Reading a Three-Helix Minibinder Against a VOC Family Protein

The target is a VOC family protein from Chloroflexota, possibly one domain of a longer chain. VOC stands for vicinal oxygen chelate, a fold family that includes many metal-dependent enzymes.

Target sequence: MTIENRNAQTIGVSMEGLTLRVADVERSLAFYKMIPGVEEIVHRPGEFALLSVGKGLVGLLKYGATHVEFGTSDVDGLYQHLQEVGFPVEGAPSQKPWGEYTFTVHDPDGHVLEFDDSHGV

The site is a mixed surface. Strand residues V42, R44, F48, L50 and L57 offer nonpolar patches beside a positive charge. E16, E69, E100, E114 and D116 form an acidic region. Loop residues P97 and W98 add a flat, greasy area, K55 sits on another loop, and the chain ends at V121.

The binder is an 84-residue minibinder with three helices, all of which touch the target. In the starting design, D20 on helix 1 pairs with target R44, R37 on helix 2 reaches target G99, and K71 on helix 3 meets the acidic region.

Starting design: SLKRVKRAIKILEKLTEMADDPDVDDEEVMEDLLEMRKKIIKDIAEVKKDNDDEEDEEEIRALRQLVRAVKELLRDVYPRMKKR

In silico complex, binder last:
């Protein structure tokens, strides 16, 4: 007997991107640009670069942590559901000065996961 | 179509150059990026409302990746602005 699924199967979550922490942005940028089809979208010297690889985006970040970004149209609903099922949430969703509404967790291996409202509610 | 995606990429490239220009006010760049983020998210919602084929899904995916690109630039600019 299954308990009625409350919001879990109607809340869409998708992987929106990956940012890699790198020791040297320009060195990594030069490395990735040797791959055919890689294009530079954003470059902030010494701090950050964003690359397109076909339809995919890869960020290169000097200061911060490698992180995976997951998007959802219902950030509050996702957070509530995760709390209800015992998922180890950390801080509640909050509005960030860079525009997004998001919460962050660490997976069991310490990888940073961000869940945000980039889906266009 | 992907016209708005390509146009948005060009705008982001220009804002990135402005963010790296020491003569440009960081607050102005920040405001432009926040508005750009709002516009892209609104565009995603509009395409999803009328979504009826694979090309629309491709556009939605590209716009979502672009929102992430704008967010990362915002994260970089915000600390500089607040140091004042």
């Amino acid at each position: 007997m299954t308990i009625e699924n409350r919001n879990a199967q109607t809340i869409g979550v998708s992987m929106e991107g990956l940012t890699l922490r790198v020791a040297d942005v320009e060195r990594s940028l030069a490395f990735y640009k040797m791959i055919p089809g890689v294009e530079e979208i954003v470059h902030r010297p010494g701090e950050f670069a964003l690359l397109s690889v076909g339809k995919g985006l890869v960020g290169l970040l000097k200061y911060g942590a490698t992180h995976v970004e997951f998007g959802t149209s219902d950030v509050d609903g996702l957070y509530q559901h995760l709390q209800e099922v015992g998922f180890p949430v950390e801080g509640a969703p909050s509005q960030k000065p860079w525009g997004e509404y998001t919460f962050t967790v660490h997976d069991p291996d310490g990888h940073v996961l961000e869940f945000d409202d980039s889906h266009g509610v | 179509s992907l016209k708005r995606v390509k146009r948005a990429i060009k705008i982001l490239e220009k804002l990135t150059e402005m963010a790296d220009d020491p003569d440009v006010d960081d607050e102005e760049v920040m405001e432009d990026l926040l508005e750009m983020r709002k516009k892209i998210i609104k565009d995603i919602a509009e395409v999803k409302k009328d979504n009826d084929d694979e090309e629309d899904e491709e556009e939605i995916r590209a716009l979502r990746q672009l929102v992430r690109a704008v967010k990362e630039l915002l994260r970089d600019v915000y600390p500089r602005m607040k140091k004042r």

Each variant below is compared with the parent sequence, meaning the best design so far. Everything reported, structures and changes in binding alike, is computed, not measured.

1. The first variant combines M30F on helix 2, D53T in a loop and A69G on helix 3. It is more likely to bind than the starting design, by the model, and becomes the parent sequence. M30 makes only slight contact with target P97 and W98, whereas F30 packs against P97. Position 53 has no steady target contact before or after, and G69 gives up most of A69's packing on L50. The larger aromatic at 30 may help, but the three swaps are not separated.

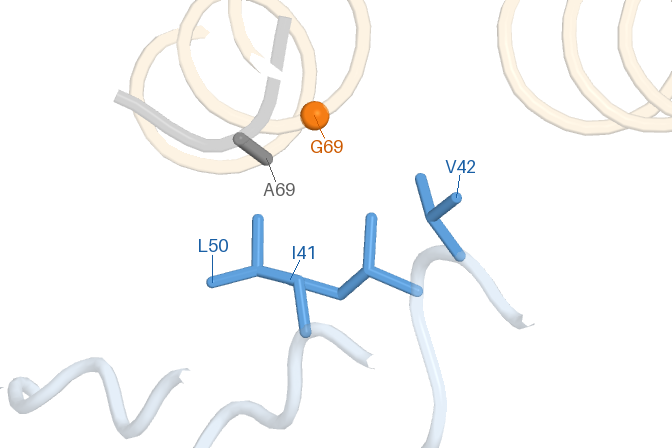
Close-up of A69G, with the old side chain in gray, the new one in orange and target residues I41, V42 and L50 in blue. In every panel, a dashed line is a polar contact in that particular model; only those that persist from model to model count as bonds in the text.

2. L12I on helix 1 is paired with R68Y on helix 3. Predicted affinity is about the same, so the parent sequence stands. I12 touches V42 more lightly than L12 does. At 68, arginine's salt bridge with target E69 gives way to a hydrogen bond from tyrosine, which also packs over E16, G17, L50 and L57. Tyrosine's broad, partly polar surface may make up for the lost charge.

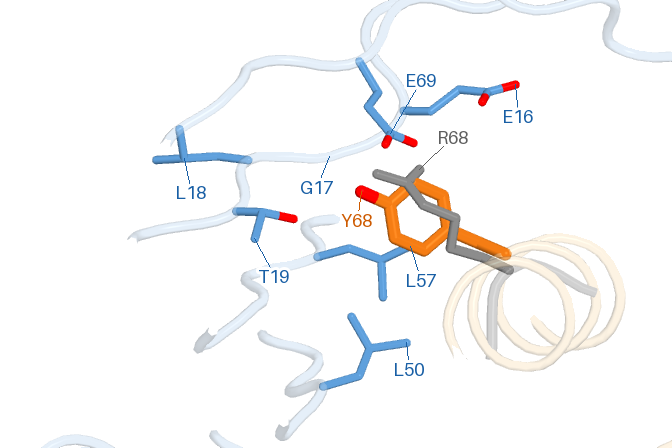
Close-up of R68Y, with target residues E16, G17, L18, T19, L50, L57 and E69.

3. Here F30L and K48F on helix 2 join R68S on helix 3. The variant is less likely to bind, by the model, and is set aside. L30 loses the contact with target P97, while F48 gains packing on V121. S68 keeps a hydrogen bond to E69 but not the salt bridge, since serine carries no charge. The losses at 30 and 68 may outweigh the gain at 48, though the swaps cannot be judged singly.

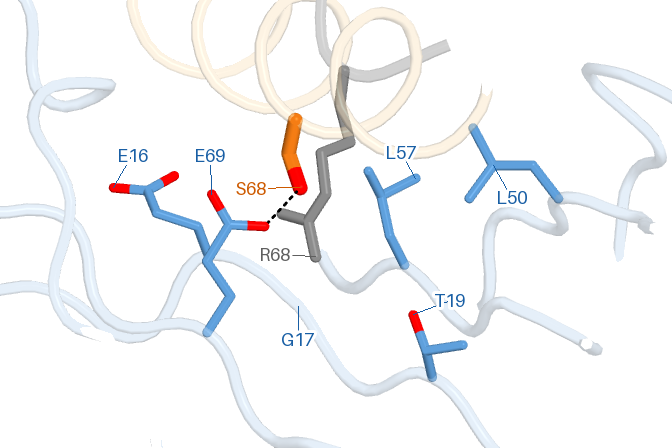
Close-up of R68S, with target residues E16, G17, T19, L50, L57 and E69.

4. Q65E is a single swap on helix 3. Predicted affinity is lower, and the parent sequence is kept. Q65 packs on target L57, and its side chain hydrogen-bonds to the backbone of G54. The variant's bound structure is not predicted with confidence, so the fate of those contacts is unknown. Charge alone does not explain the result either, because a glutamate near target K55 could be expected to help.

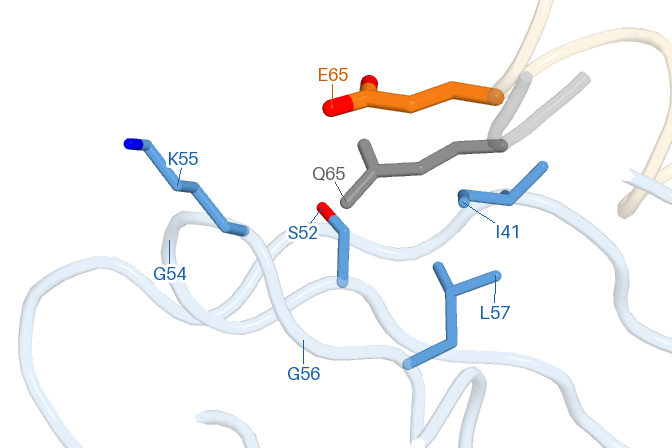
Close-up of Q65E, with target residues I41, S52, G54, K55, G56 and L57.

5. R37H and K48I both fall on helix 2. This variant is far less likely to bind, by the model, and the parent sequence is retained. R37 packs on target G99 and hydrogen-bonds to its backbone, while K48 lies lightly against G120 and V121. No trustworthy complex is predicted for the variant, so its new contacts cannot be read. Histidine is shorter than arginine and may not replace its reach, but K48I could share the blame.

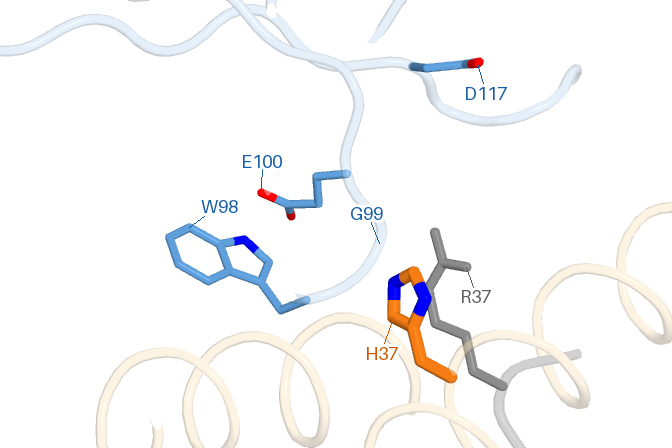
Close-up of R37H, with target residues W98, G99, E100 and D117.

6. A19I, on helix 1, stands alone. Predicted affinity is higher, and the variant becomes the new parent sequence. The backbone of A19 hydrogen-bonds to target R44; in the variant that bond is absent, and the I19 side chain packs on R44 instead. Nearby, L73 gains packing on V42, while R75 loses its salt bridge with E114. The likely benefit is size: isoleucine can cover the nonpolar part of the arginine side chain, which alanine is too small to do.

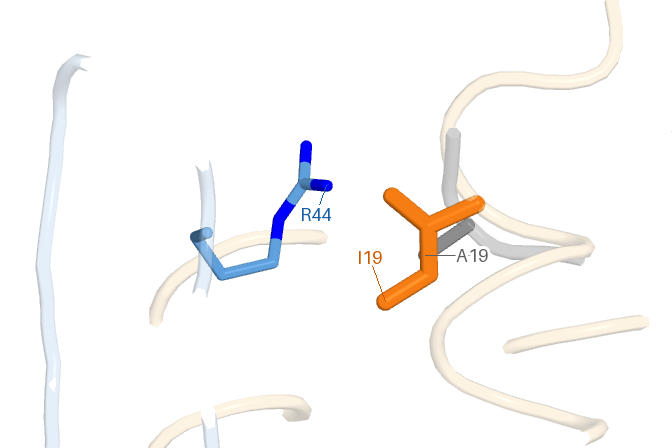
Close-up of A19I, with target residue R44.

7. I19S on helix 1 is combined with R37L on helix 2. The variant is far less likely to bind, by the model, and goes no further. S19 trades packing on target R44 for a hydrogen bond to it. L37 has no steady contact, so the link to G99 disappears, and K71 and L73 lose packing on W98 and V42. A leucine side chain cannot hydrogen-bond, which may explain part of the drop, though the two swaps are not told apart.

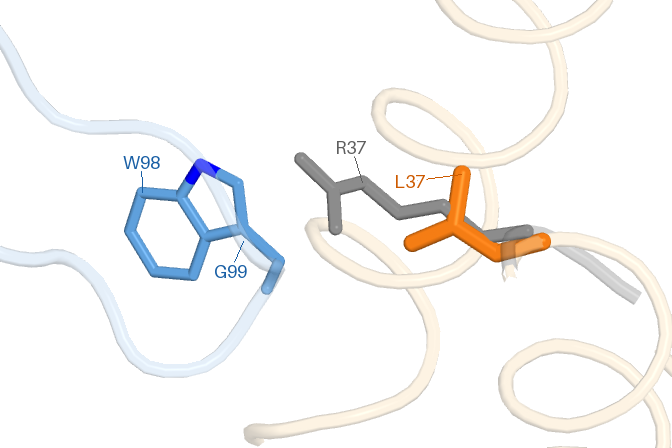
Close-up of R37L, with target residues W98 and G99.

8. Helix 3 takes two swaps, R61W and Q65T. Predicted affinity is lower, and the parent sequence remains. R61 packs on target K55 despite their matching charges; W61 also packs there and adds a hydrogen bond to the K55 backbone. T65 touches I41 and L57 but loses Q65's hydrogen bond to the backbone of G54. Threonine's shorter reach is a possible cost, although the pair leaves it unproven.

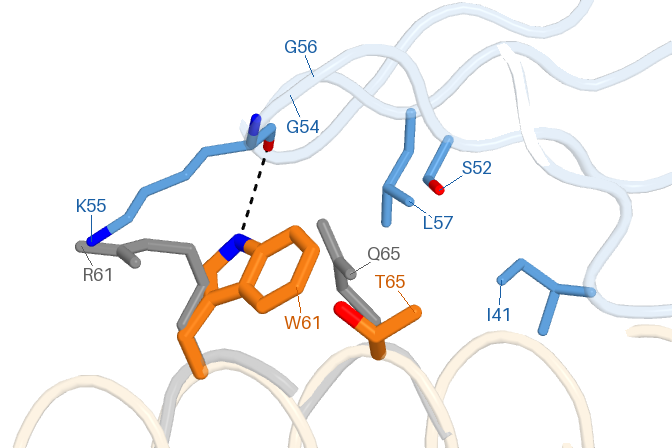
Close-up of R61W and Q65T, with target residues I41, S52, G54, K55, G56 and L57.

9. R68H and E72V are neighbors on helix 3, one turn apart. The model sees little difference in binding, so the parent sequence is unchanged. H68 replaces a salt bridge to target E69 with a hydrogen bond and still packs on L50 and L57. V72 keeps E72's packing on F48 and removes a negative charge from beside E69. Easing that repulsion may balance the weaker pairing at 68.

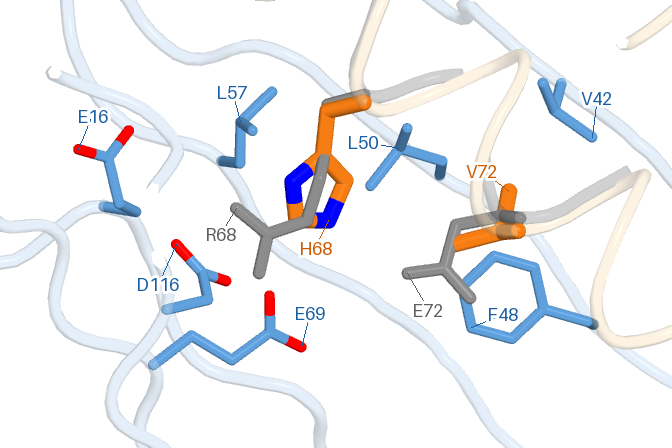
Close-up of R68H and E72V, with target residues E16, V42, F48, L50, L57, E69 and D116.

10. I44D is a lone swap on helix 2. The variant is less likely to bind, by the model, and is not carried forward. I44 packs on target V121; D44 makes only slight contact with G120 and V121. K48 also loses its hydrogen bond to the V121 backbone, and K71 its packing on W98. A charged aspartate is probably a poor partner for the nonpolar valine side chain.

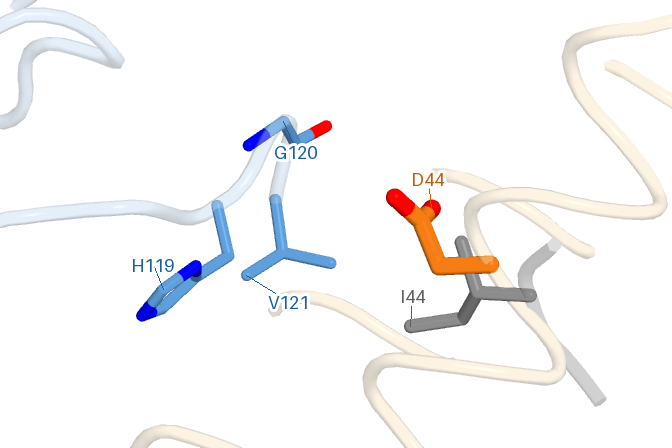
Close-up of I44D, with target residues H119, G120 and V121.

11. T16Y changes one residue on helix 1. Predicted affinity is far lower, and the parent sequence holds. T16 lies lightly against target H43 and R44, while Y16 packs on V42 and H43. R75 even gains a salt bridge with E114. The listed contacts therefore look richer, not poorer, and do not explain the fall.

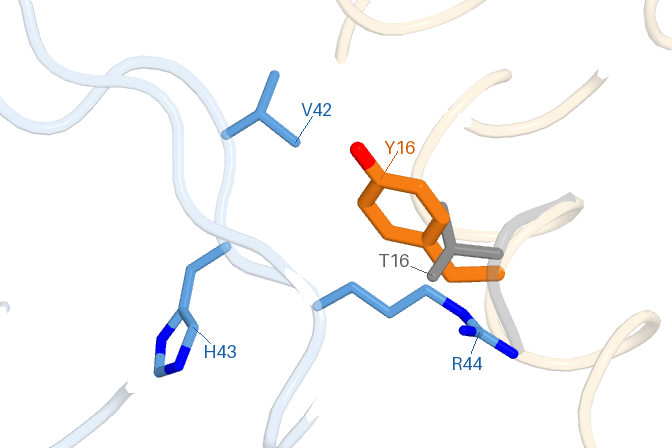
Close-up of T16Y, the old binder laid onto the new pose, with target residues V42, H43 and R44.

12. D76F is a single swap on helix 3. It is more likely to bind, by the model, and becomes the parent sequence. D76 forms a salt bridge with target R44 but sits close to the like charge of E47. F76 gives up the salt bridge and packs on R44, E47 and F48. The gain probably reflects nonpolar, aromatic contact with F48 along with relief from E47.

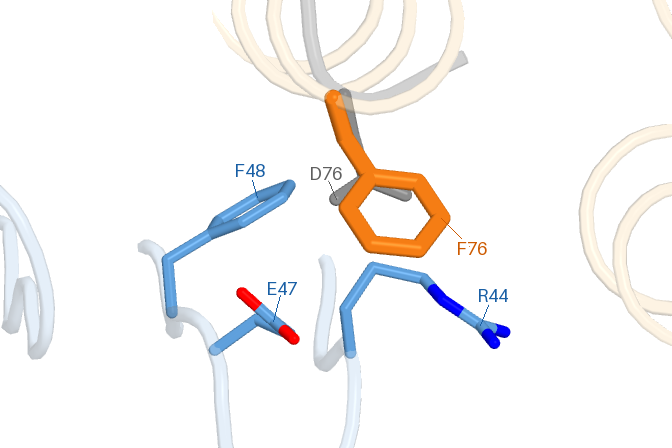
Close-up of D76F, with target residues R44, E47 and F48.

13. L73V, also on helix 3, is tried alone. Predicted affinity is lower, and the swap is dropped. L73 packs on target V42, R44 and F48, whereas V73 makes only slight contact with V42. E72 also loses packing on F48, and R68 loses a salt bridge with D116. Valine is smaller than leucine and probably leaves this patch underfilled.

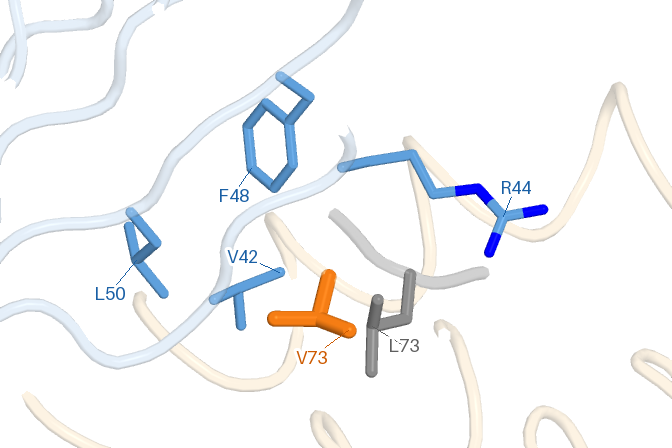
Close-up of L73V, with target residues V42, R44, F48 and L50.

14. T16D on helix 1 is joined by L73Y on helix 3. The variant is far more likely to bind, by the model, and replaces the parent sequence. T16 has only light contact with target R44; D16 forms a salt bridge with it, and the backbone at 16 adds a hydrogen bond. Y73 packs on V42, R44 and F48, just as L73 does. The new opposite charge beside R44 is a plausible source of the gain, but tyrosine's share is not isolated.

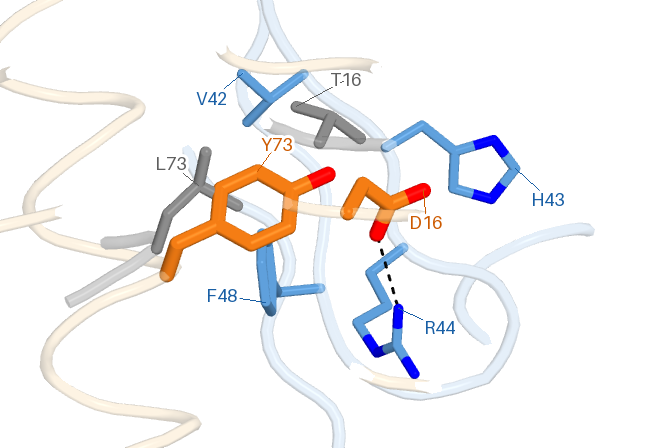
Close-up of T16D and L73Y, with target residues V42, H43, R44 and F48.

15. Q65E returns, now in a different parent sequence. This time predicted affinity is about the same, and the parent sequence stays. Q65 packs on target I41 and L57, and E65 keeps only I41. In this parent, Q65 has no hydrogen bond to G54 to lose, which may be why the swap costs less than it did before.

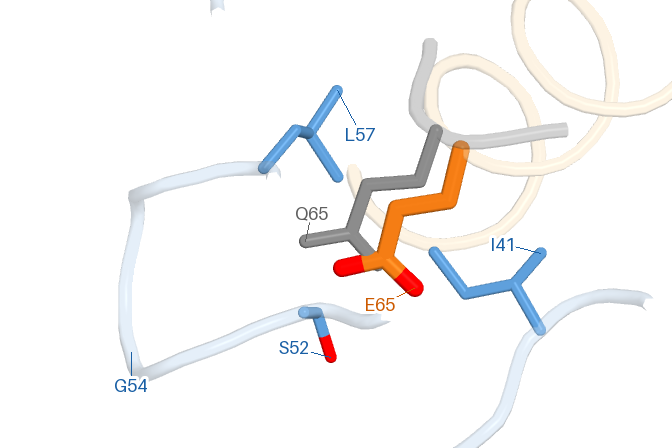
Close-up of Q65E, with target residues I41, S52, G54 and L57.

16. R68A and E72L again alter neighboring positions on helix 3. Predicted affinity barely moves, so the parent sequence is not replaced. A68 loses the salt bridges with target E16 and E69 and makes only slight contact with L50 and L57. L72 packs on F48 and L50 and no longer places a negative charge near E69. Added nonpolar contact at 72 may offset the charge lost at 68.

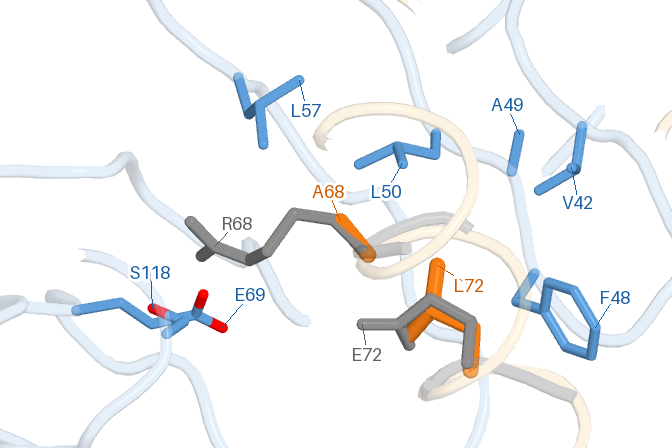
Close-up of R68A and E72L, with target residues V42, F48, A49, L50, L57, E69 and S118.

17. E72D and L74V are two conservative swaps on helix 3. Even so, the variant is far less likely to bind, by the model, and the parent sequence is kept. D72 still packs on target F48 beside the like charge of E69, and V74 still packs on W98. The losses lie elsewhere: the backbone bond from D16 to R44, I19's packing on R44, and R68's salt bridge with E16. The contacts at the swapped positions do not explain why.

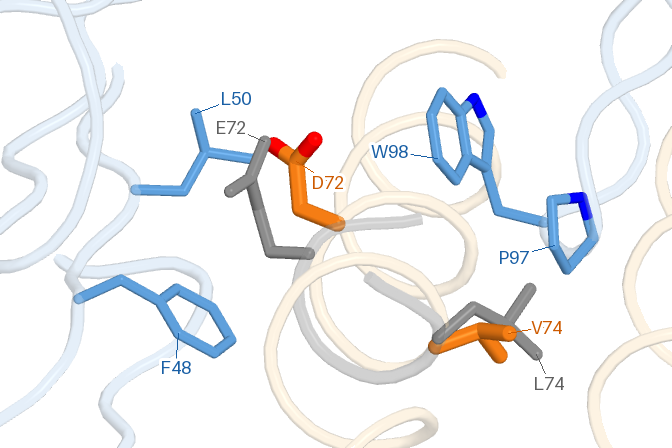
Close-up of E72D and L74V, with target residues F48, L50, P97 and W98.

18. L66A trims one side chain on helix 3. The variant is far less likely to bind, by the model, and is not adopted. L66 makes only slight contact with target I41, and A66 makes none that is steady. Yet the predicted pose shifts: D16 and D20 lose bonds to R44, and F30 leaves P97. So large a change from so small a contact suggests that leucine's bulk matters mainly within the binder, though this is an inference.

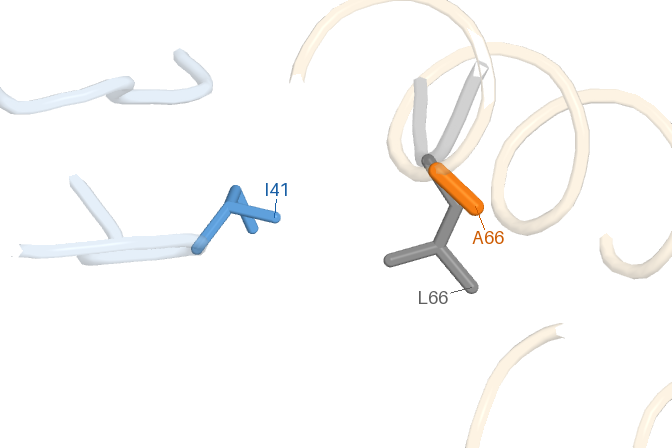
Close-up of L66A, with target residue I41.

The best design overall is the variant with T16D and L73Y, which also carries M30F, D53T, A69G, A19I and D76F. It is far more likely to bind than the starting design, by the model, and its predicted interface is confident.

Final design: SLKRVKRAIKILEKLDEMIDDPDVDDEEVFEDLLEMRKKIIKDIAEVKKDNDTEEDEEEIRALRQLVRGVKEYLRFVYPRMKKR

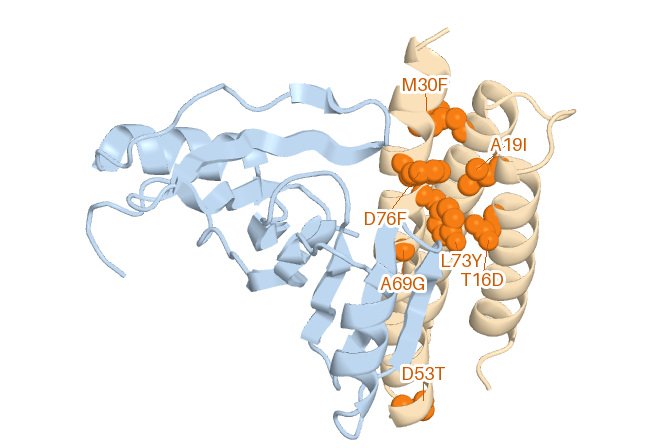
The whole final complex, with the target in pale blue, the binder in pale orange and the side chains that differ from the start as orange spheres.

What does this target want from a binder? Around target R44, V42 and F48, the predictions favor a mix of charge and bulk. Isoleucine at 19 and phenylalanine at 76 each help alone. Aspartate at 16 and tyrosine at 73 help together, while tyrosine at 16 and valine at 73 each hurt alone. D20 adds a second negative partner for R44, though it is never swapped.

Facing the acidic region, K71 and R75 supply positive charge and remain untested by substitution. Position 68 is more forgiving: tyrosine, histidine and alanine all hold level in paired variants, while serine appears only in a losing trio. At 72, valine and leucine are tolerated alongside changes at 68.

On helix 2, arginine at 37 looks valuable for reaching the G99 backbone, since both variants that replace it fall sharply, each with a second swap present. Near V121, position 44 favors a nonpolar side chain over aspartate. Against P97 and W98, the final design uses F30, L34, L74 and Y78, which suggests greasy or aromatic side chains, though no swap there is tested alone. Position 65 depends on its surroundings, as glutamate costs affinity in one parent and not in another.

The predictions advise against shrinking L66 or assuming that extra contact always pays. The fall with T16Y shows that a fuller list of contacts need not mean stronger predicted binding.